Nanobody design against the transcription modulator YdgT

The target is the transcription modulator YdgT from Pantoea: MTAHDYLLKFRKVNNSDSLEKLFDHLNYSLTNDIEIINMYRAADHRRAELVSGGRLYDLGCVPKTVWRYVV

The starting nanobody, numbered sequentially rather than by an antibody scheme, is: QVQLVESGGGVVQPGRSLRLSCAASGFTSHIYLMGWYRQAPGKQRELVASIYVPRDTINYADSVKGRFTISRDNSKNTMYLQMNSLKPEDTAVYYCATIQRPPDTDPFTIHWGQGTQVTVSS

The predicted pose of the binder on its target:
Amino acid sequence: MTAHDYLLKFRKVNNSDSLEKLFDHLNYSLTNDIEIINMYRAADHRRAELVSGGRLYDLGCVPKTVWRYVV
Amino acid sequence: QVQLVESGGGVVQPGRSLRLSCAASGFTSHIYLMGWYRQAPGKQRELVASIYVPRDTINYADSVKGRFTISRDNSKNTMYLQMNSLKPEDTAVYYCATIQRPPDTDPFTIHWGQGTQVTVSS
Repeated sequence: MTAHDYLLKFRKVNNSDSLEKLFDHLNYSLTNDIEIINMYRAADHRRAELVSGGRLYDLGCVPKTVWRYVV
Repeated sequence: QVQLVESGGGVVQPGRSLRLSCAASGFTSHIYLMGWYRQAPGKQRELVASIYVPRDTINYADSVKGRFTISRDNSKNTMYLQMNSLKPEDTAVYYCATIQRPPDTDPFTIHWGQGTQVTVSS
């Protein structure tokens, strides 16, 4: 699965608690390094969207100022 | 830049223990994962154990649960893998790895150590 495919999965949830539960499930089940990187990119991207009030960004298009709020 | 130096590999008999160390330096980014991967001949590289650093969440592959313990020493930027009750199927090259996000960007990078051989044979 690509980072975009994982992002679509994460976009099905709309709050941090649901996002982190889905993330933990995937992080537990994935063992392939490429899949893990793609999943981590998507999860972090979705964290950025949620901290921006749910605003959607294309991959690679999250503003630098938003990344400061992703912890 | 980022340097990962593994140590502690070797040849041991089944049922024995090894402790792998990974000394990390040169970080310029947020660290998201510190982990150990392994690759046996003819197999895909697989995750063995990891620490998701932002929440300090630890994960193990099913095949090593209860036998392996991952830990880290923040004061020395060092990660450890304690491997107990070793089996022949644990034979592989073990890699230390980090996944990081550079500041002010969203691309993740993965950094690999050189690998250390672990061989479990009778």

All structures and mutation effects here are computed predictions, not measurements.

The first design is Y52S/D106T. The binder's Tyr52 lies against target Phe23 and Tyr40 and hydrogen-bonds to Arg47, while its Asp106 touches target Trp67 and bonds to the Gly60 backbone. If tested, this design is expected to fall behind the starting sequence, which remains the running best. No reliable binding mode emerges. Losing the aromatic ring or the negative charge could be responsible.

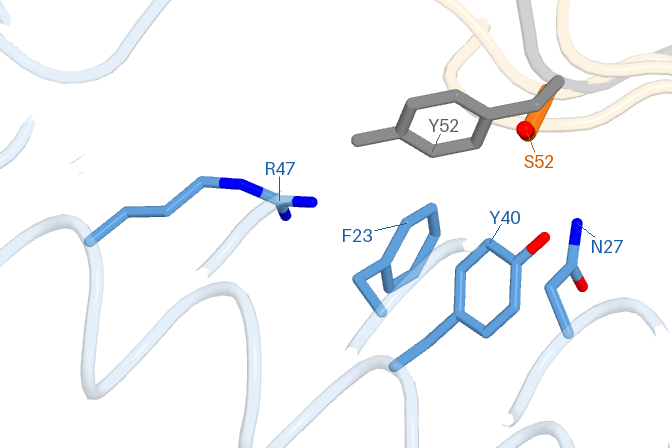
Y52S is shown with the old side chain gray, the new one orange, and target Phe23, Asn27, Tyr40 and Arg47 blue. These views use one predicted model apiece and draw its polar contacts as dashes; the discussion ignores those that don't recur across predictions.

I110M changes a CDR3 isoleucine that rests on target Ile37. Predicted binding improves greatly, and this becomes the running best. Met110 lies against target Asp33. Binder Arg101 gains a hydrogen bond to the target's Val70 backbone but leaves Trp67, and binder Lys65 stops pressing on target Tyr28. The longer, unbranched methionine may fit more easily along this helix.

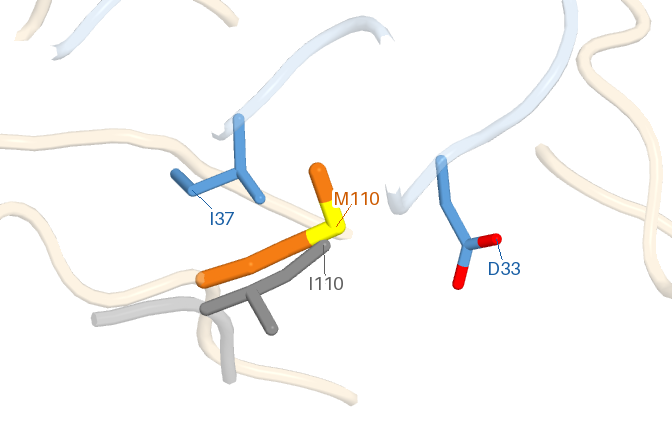
I110M is shown with target Asp33 and Ile37.

T105S removes a methyl group from a CDR3 residue that only grazes target Trp67. Introducing it lowers the predicted affinity, so it is set aside. Serine brushes Trp67 just as lightly, and the contacts do not explain the loss.

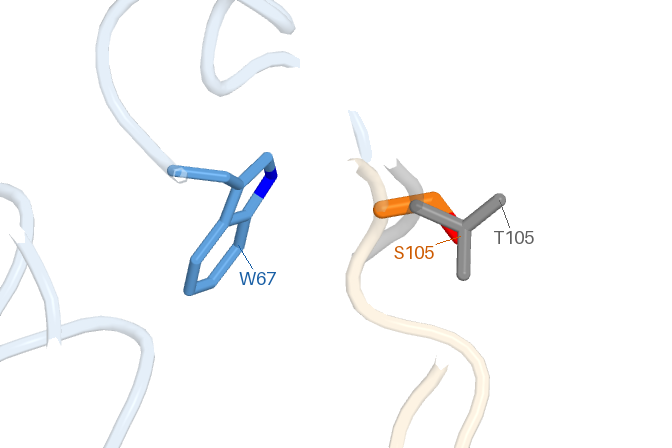
T105S is shown beside target Trp67.

P103Y/T105S pairs that serine with a mutation of CDR3's Pro103, which has no stable contact with the target. The modelled interface becomes weaker than that of the running best. Tyr103 only skims target Trp67 and Arg68, although binder Arg101 returns to Trp67. The added ring apparently buries too little surface to offset the serine.

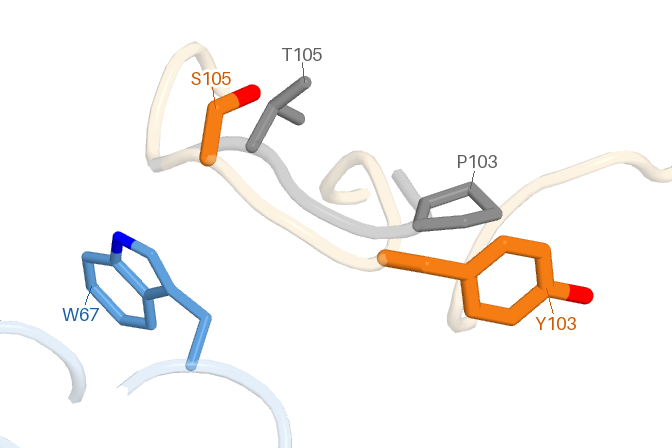
P103Y/T105S is shown with target Trp67.

S29G/L33F/T105S combines the serine with mutations in CDR1, where Ser29 has no lasting target contact and Leu33 leans on target Tyr40. There is reason to expect about the same binding, and the running best stays. Gly29 makes no stable contact either, Phe33 lightly touches target Ile36 and Tyr40, and binder Arg101 regains target Trp67. The backbone bond between binder Leu47 and target Thr31 disappears. Together, the CDR1 mutations seem to make up for the cost of T105S.

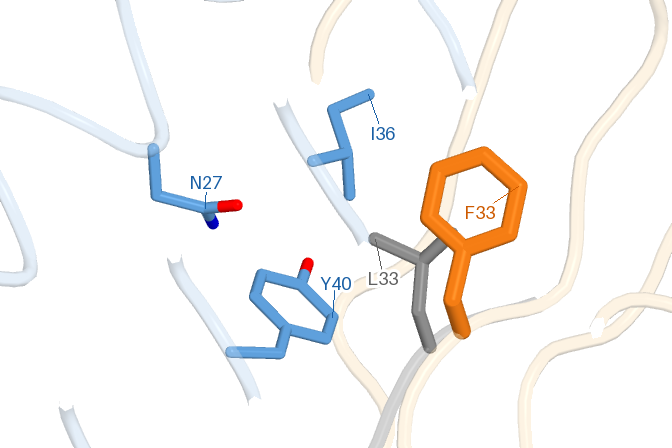
L33F is shown with target Asn27, Ile36 and Tyr40.

L33F/T105S/P107E again alters the leucine on target Tyr40 and the threonine near Trp67, along with CDR3's Pro107, which grazes target Arg41. This design is predicted to come out ahead, and all three mutations join the running best. Phe33 and binder Ile99 settle against target Ile36, while Glu107 has no steady partner. Framework Tyr37 takes over from Leu47 in bonding to the target's Thr31 backbone, and binder Tyr52 and Asn59 lose their hydrogen bonds. Closer hydrophobic packing around Ile36 may explain the gain, but no single mutation can be credited.

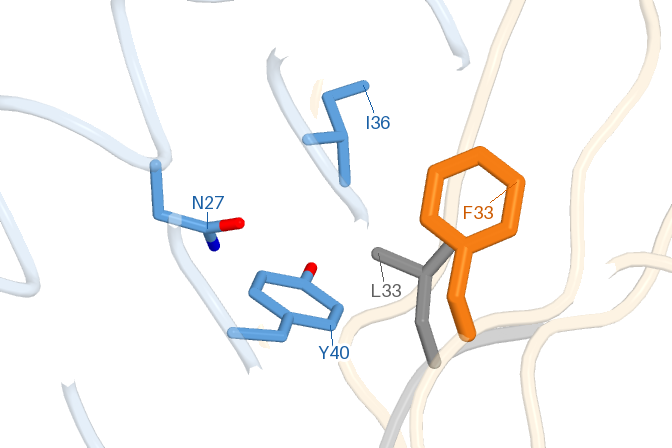
L33F in this design is shown with target Asn27, Ile36 and Tyr40.

F33T/D106W replaces the phenylalanine on target Ile36 and the aspartate that now lies against target Arg41 and Trp67. Modelled binding deteriorates sharply, and neither mutation is kept. Thr33 touches target Tyr40, and Trp106 spreads over target Arg41, Leu59, Gly60 and Trp67. Binder positions 33 and 99 both leave Ile36. The wider reach of tryptophan probably cannot repay the lost packing, the lost charge or both.

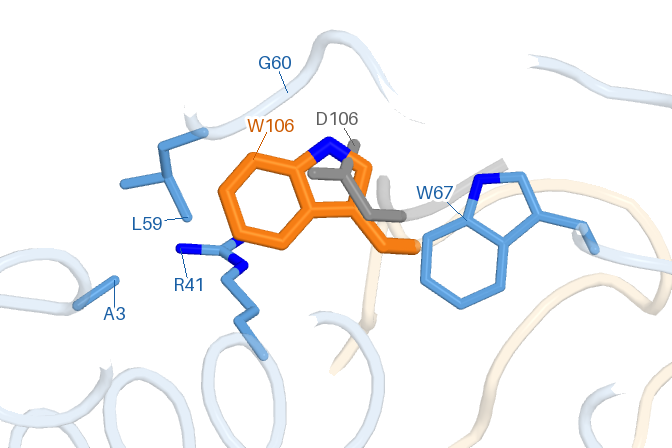
D106W is shown with target Arg41, Leu59, Gly60 and Trp67.

Y52W/R101L alters CDR2 and CDR3. Tyr52 sits against target Phe23, Asn27 and Tyr40, while Arg101 forms a salt bridge with target Asp44, rests on Trp67 and bonds to the Val70 backbone. The pair greatly reduces the computed affinity and is dropped. The nanobody can no longer be placed with confidence. Leucine cannot supply arginine's polar interactions and tryptophan may crowd its site, though their effects cannot be separated.

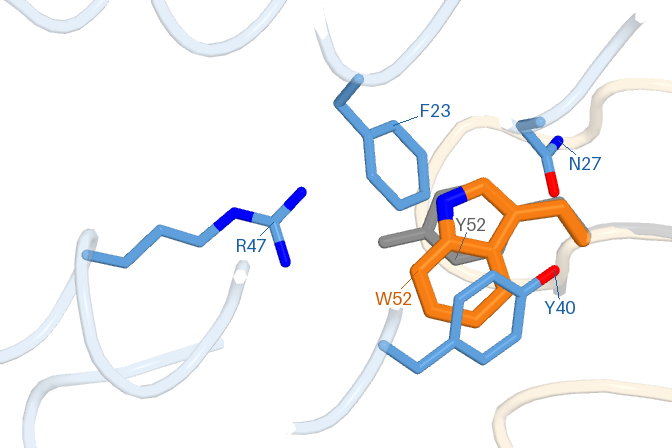
Y52W is laid onto the earlier design's pose, with target Phe23, Asn27, Tyr40 and Arg47.

P103G/F108H/T109E falls within CDR3. Phe108 nestles among target Ile37, Tyr40, Arg41 and Asp44, whereas Pro103 merely brushes target Trp67 and Arg68, and Thr109 target Ile37. Under these mutations the predicted interface becomes much weaker, so the running best stands. The bound arrangement is uncertain. A smaller, more polar ring at 108 is a plausible cause, but a loop loosened by glycine or the added charge could also contribute.

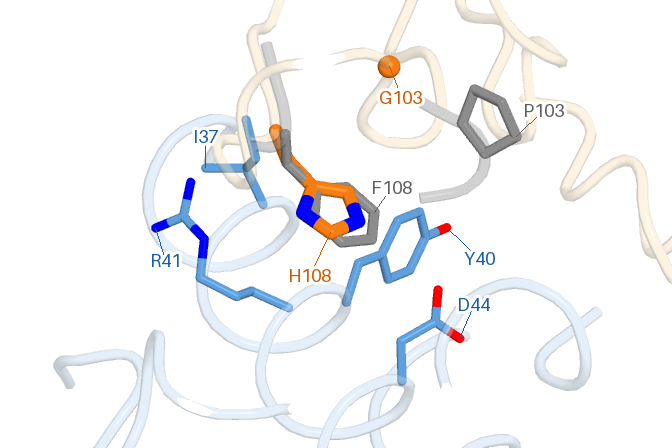
F108H and P103G are laid onto the earlier design's pose, with target Ile37, Tyr40, Arg41 and Asp44.

Y32W enlarges a CDR1 tyrosine that touches target Tyr40 and Asp44 and hydrogen-bonds to the latter. There is reason to expect weaker binding, and tyrosine stays. Trp32 keeps the same partners and a hydrogen bond, so the contacts offer no explanation. The bulkier ring may simply fit less comfortably.

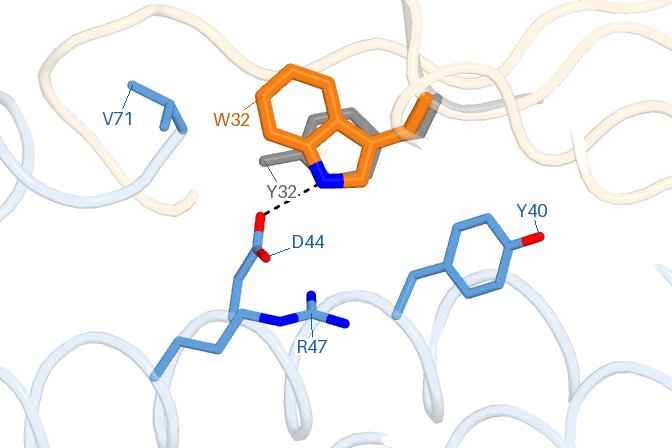
Y32W is shown with target Tyr40, Asp44, Arg47 and Val71.

R101Y/S105P replaces the arginine that links target Asp44, Trp67 and Val70, and the serine at the edge of Trp67. If tested, the design is expected to trail the running best. Tyr101 lies on target Trp67 and Val71 without the salt bridge or backbone bond, and Pro105 skims target Gly60. The nanobody shifts, and framework contacts with target Thr31 are lost. This suggests that an aromatic ring is a poor substitute for the positive charge, although proline may also distort the loop.

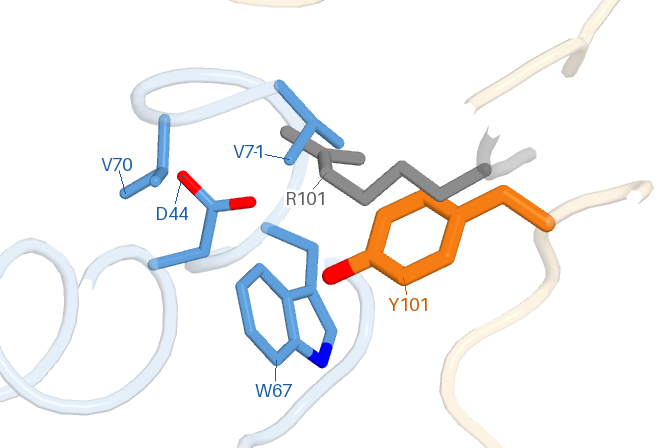
R101Y is shown with target Asp44, Trp67, Val70 and Val71.

N59M/D106Q/T109I changes CDR2's Asn59, which rests on target Tyr28, along with Asp106 on target Arg41 and Trp67, and Thr109 near target Ile37. Predicted binding worsens greatly, and the design is discarded. Met59 adds target Asn27, and Gln106 touches target Gly60, Val62 and Trp67 but leaves Arg41. Ile109 finds no stable partner. Removing the acid near Arg41 is again a suspect, though it is not isolated here.

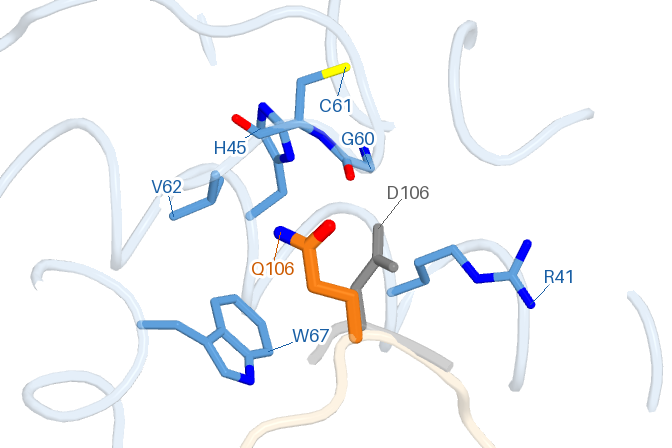
D106Q is shown with target Arg41, Gly60, Val62 and Trp67.

S105L puts a larger, hydrophobic side chain where serine grazes target Trp67. It decreases the modelled affinity and is not retained. Leucine makes only the same glancing contact, while binder Asp106 comes away from target Arg41. The extra bulk seems to disturb its neighbour without adding useful packing.

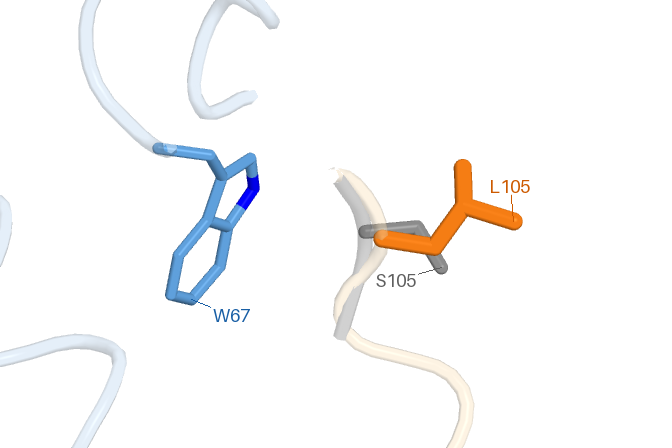
S105L is shown beside target Trp67.

S29G/P102A changes residues in CDR1 and CDR3 that have no persistent contact with the target. The computed interface becomes stronger, and both mutations enter the running best. Neither new residue engages the target steadily. Binder Met110 picks up target Ile37 as binder Phe108 releases it, and binder Phe33 leaves target Ile36. These small shifts do not clearly explain the gain, which may come from greater freedom in the loops.

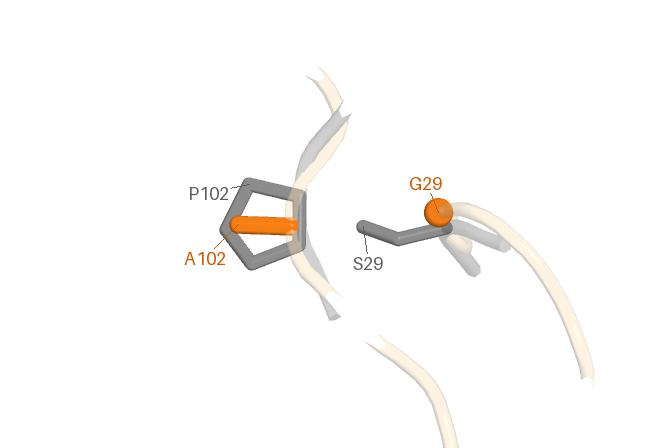
S29G/P102A is shown, with no target residue close enough to draw.

D106H replaces an aspartate that now lies against target Arg41 and Trp67, bonds to Arg41 through its own backbone, and also bonds to the target's Gly60 backbone. Much weaker binding is expected, so aspartate stays. His106 touches and hydrogen-bonds to Trp67 alone, and binder Arg101 loses its packing there. As with the other replacements at 106, the likely lesson is that a small, acidic side chain suits the space beside the positive Arg41.

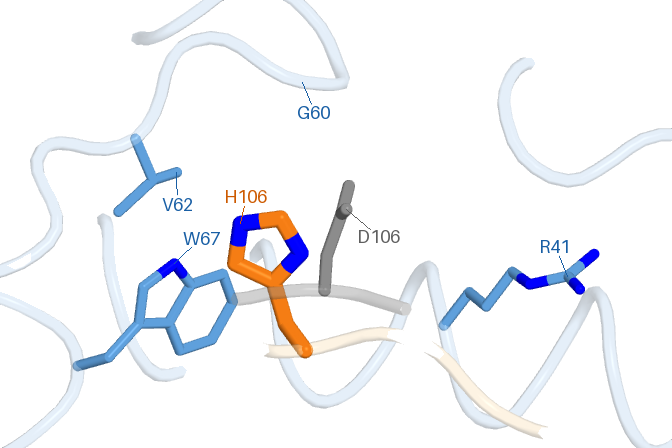
D106H is shown with target Arg41, Gly60, Val62 and Trp67.

I99K introduces a charge where a CDR3 isoleucine sits against target Ile37 and Tyr40. The design is predicted to fall far behind the running best. Lys99 forms a salt bridge with target Asp33 and touches Ile36 and Ile37, but leaves Tyr40, and the framework loses its hold on target Thr31. The salt bridge probably cannot pay for placing a charge in a hydrophobic patch.

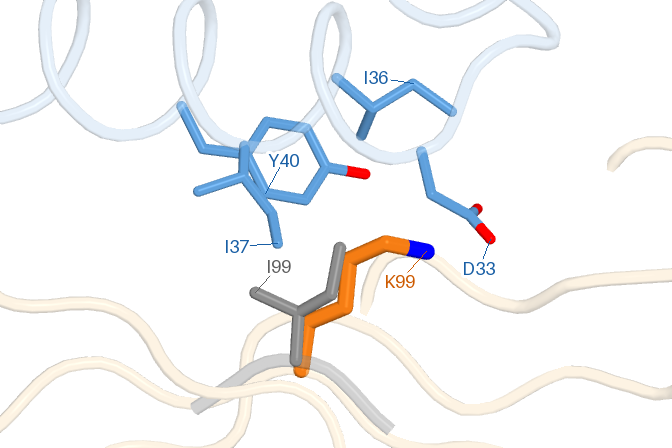
I99K is shown with target Asp33, Ile36, Ile37 and Tyr40.

The best design overall carries S29G/L33F/P102A/T105S/P107E/I110M and is predicted to bind far better than the start, with a confidently modelled interface: QVQLVESGGGVVQPGRSLRLSCAASGFTGHIYFMGWYRQAPGKQRELVASIYVPRDTINYADSVKGRFTISRDNSKNTMYLQMNSLKPEDTAVYYCATIQRAPDSDEFTMHWGQGTQVTVSS

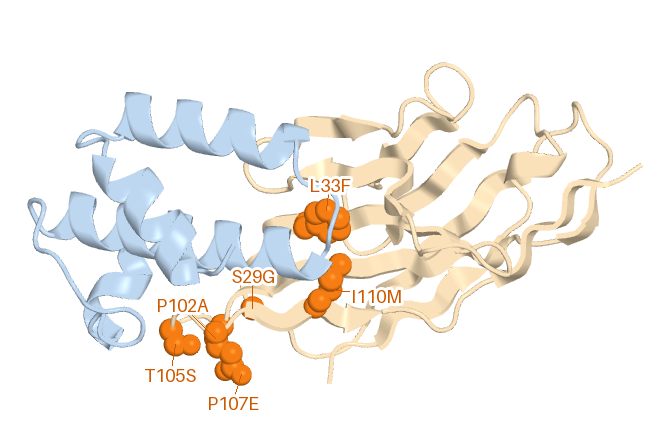
The final complex is shown with the target pale blue, the binder pale orange and the side chains that differ from the start as orange spheres.

The predictions favor a binder that covers the target helix from Asp33 to Asp44 with hydrophobic side chains: isoleucine at 99, phenylalanine at 108 and methionine at 110, the only mutation to give a large gain by itself. Beside these, they favor arginine at 101 and tyrosine at 32 facing target Asp44, and aspartate at 106 among target Arg41, Gly60 and Trp67. In CDR2, Tyr52 covers target Phe23 and Tyr40. The preferences at 52, 101 and 108 rest on combined mutations and are less certain. Positions that are never varied also contribute contacts: binder Arg55 pairs with target Glu20 and Asp24, and framework Tyr37, Arg45, Leu47 and Trp112 gather around target Thr31 and Asp33.

The predictions disfavor lysine at 99, loss of the acid at 106, and extra bulk at 32 or 105. They suggest that a new contact or salt bridge is no guarantee of a gain, and that loop positions with little direct contact, such as 29 and 102, are worth varying.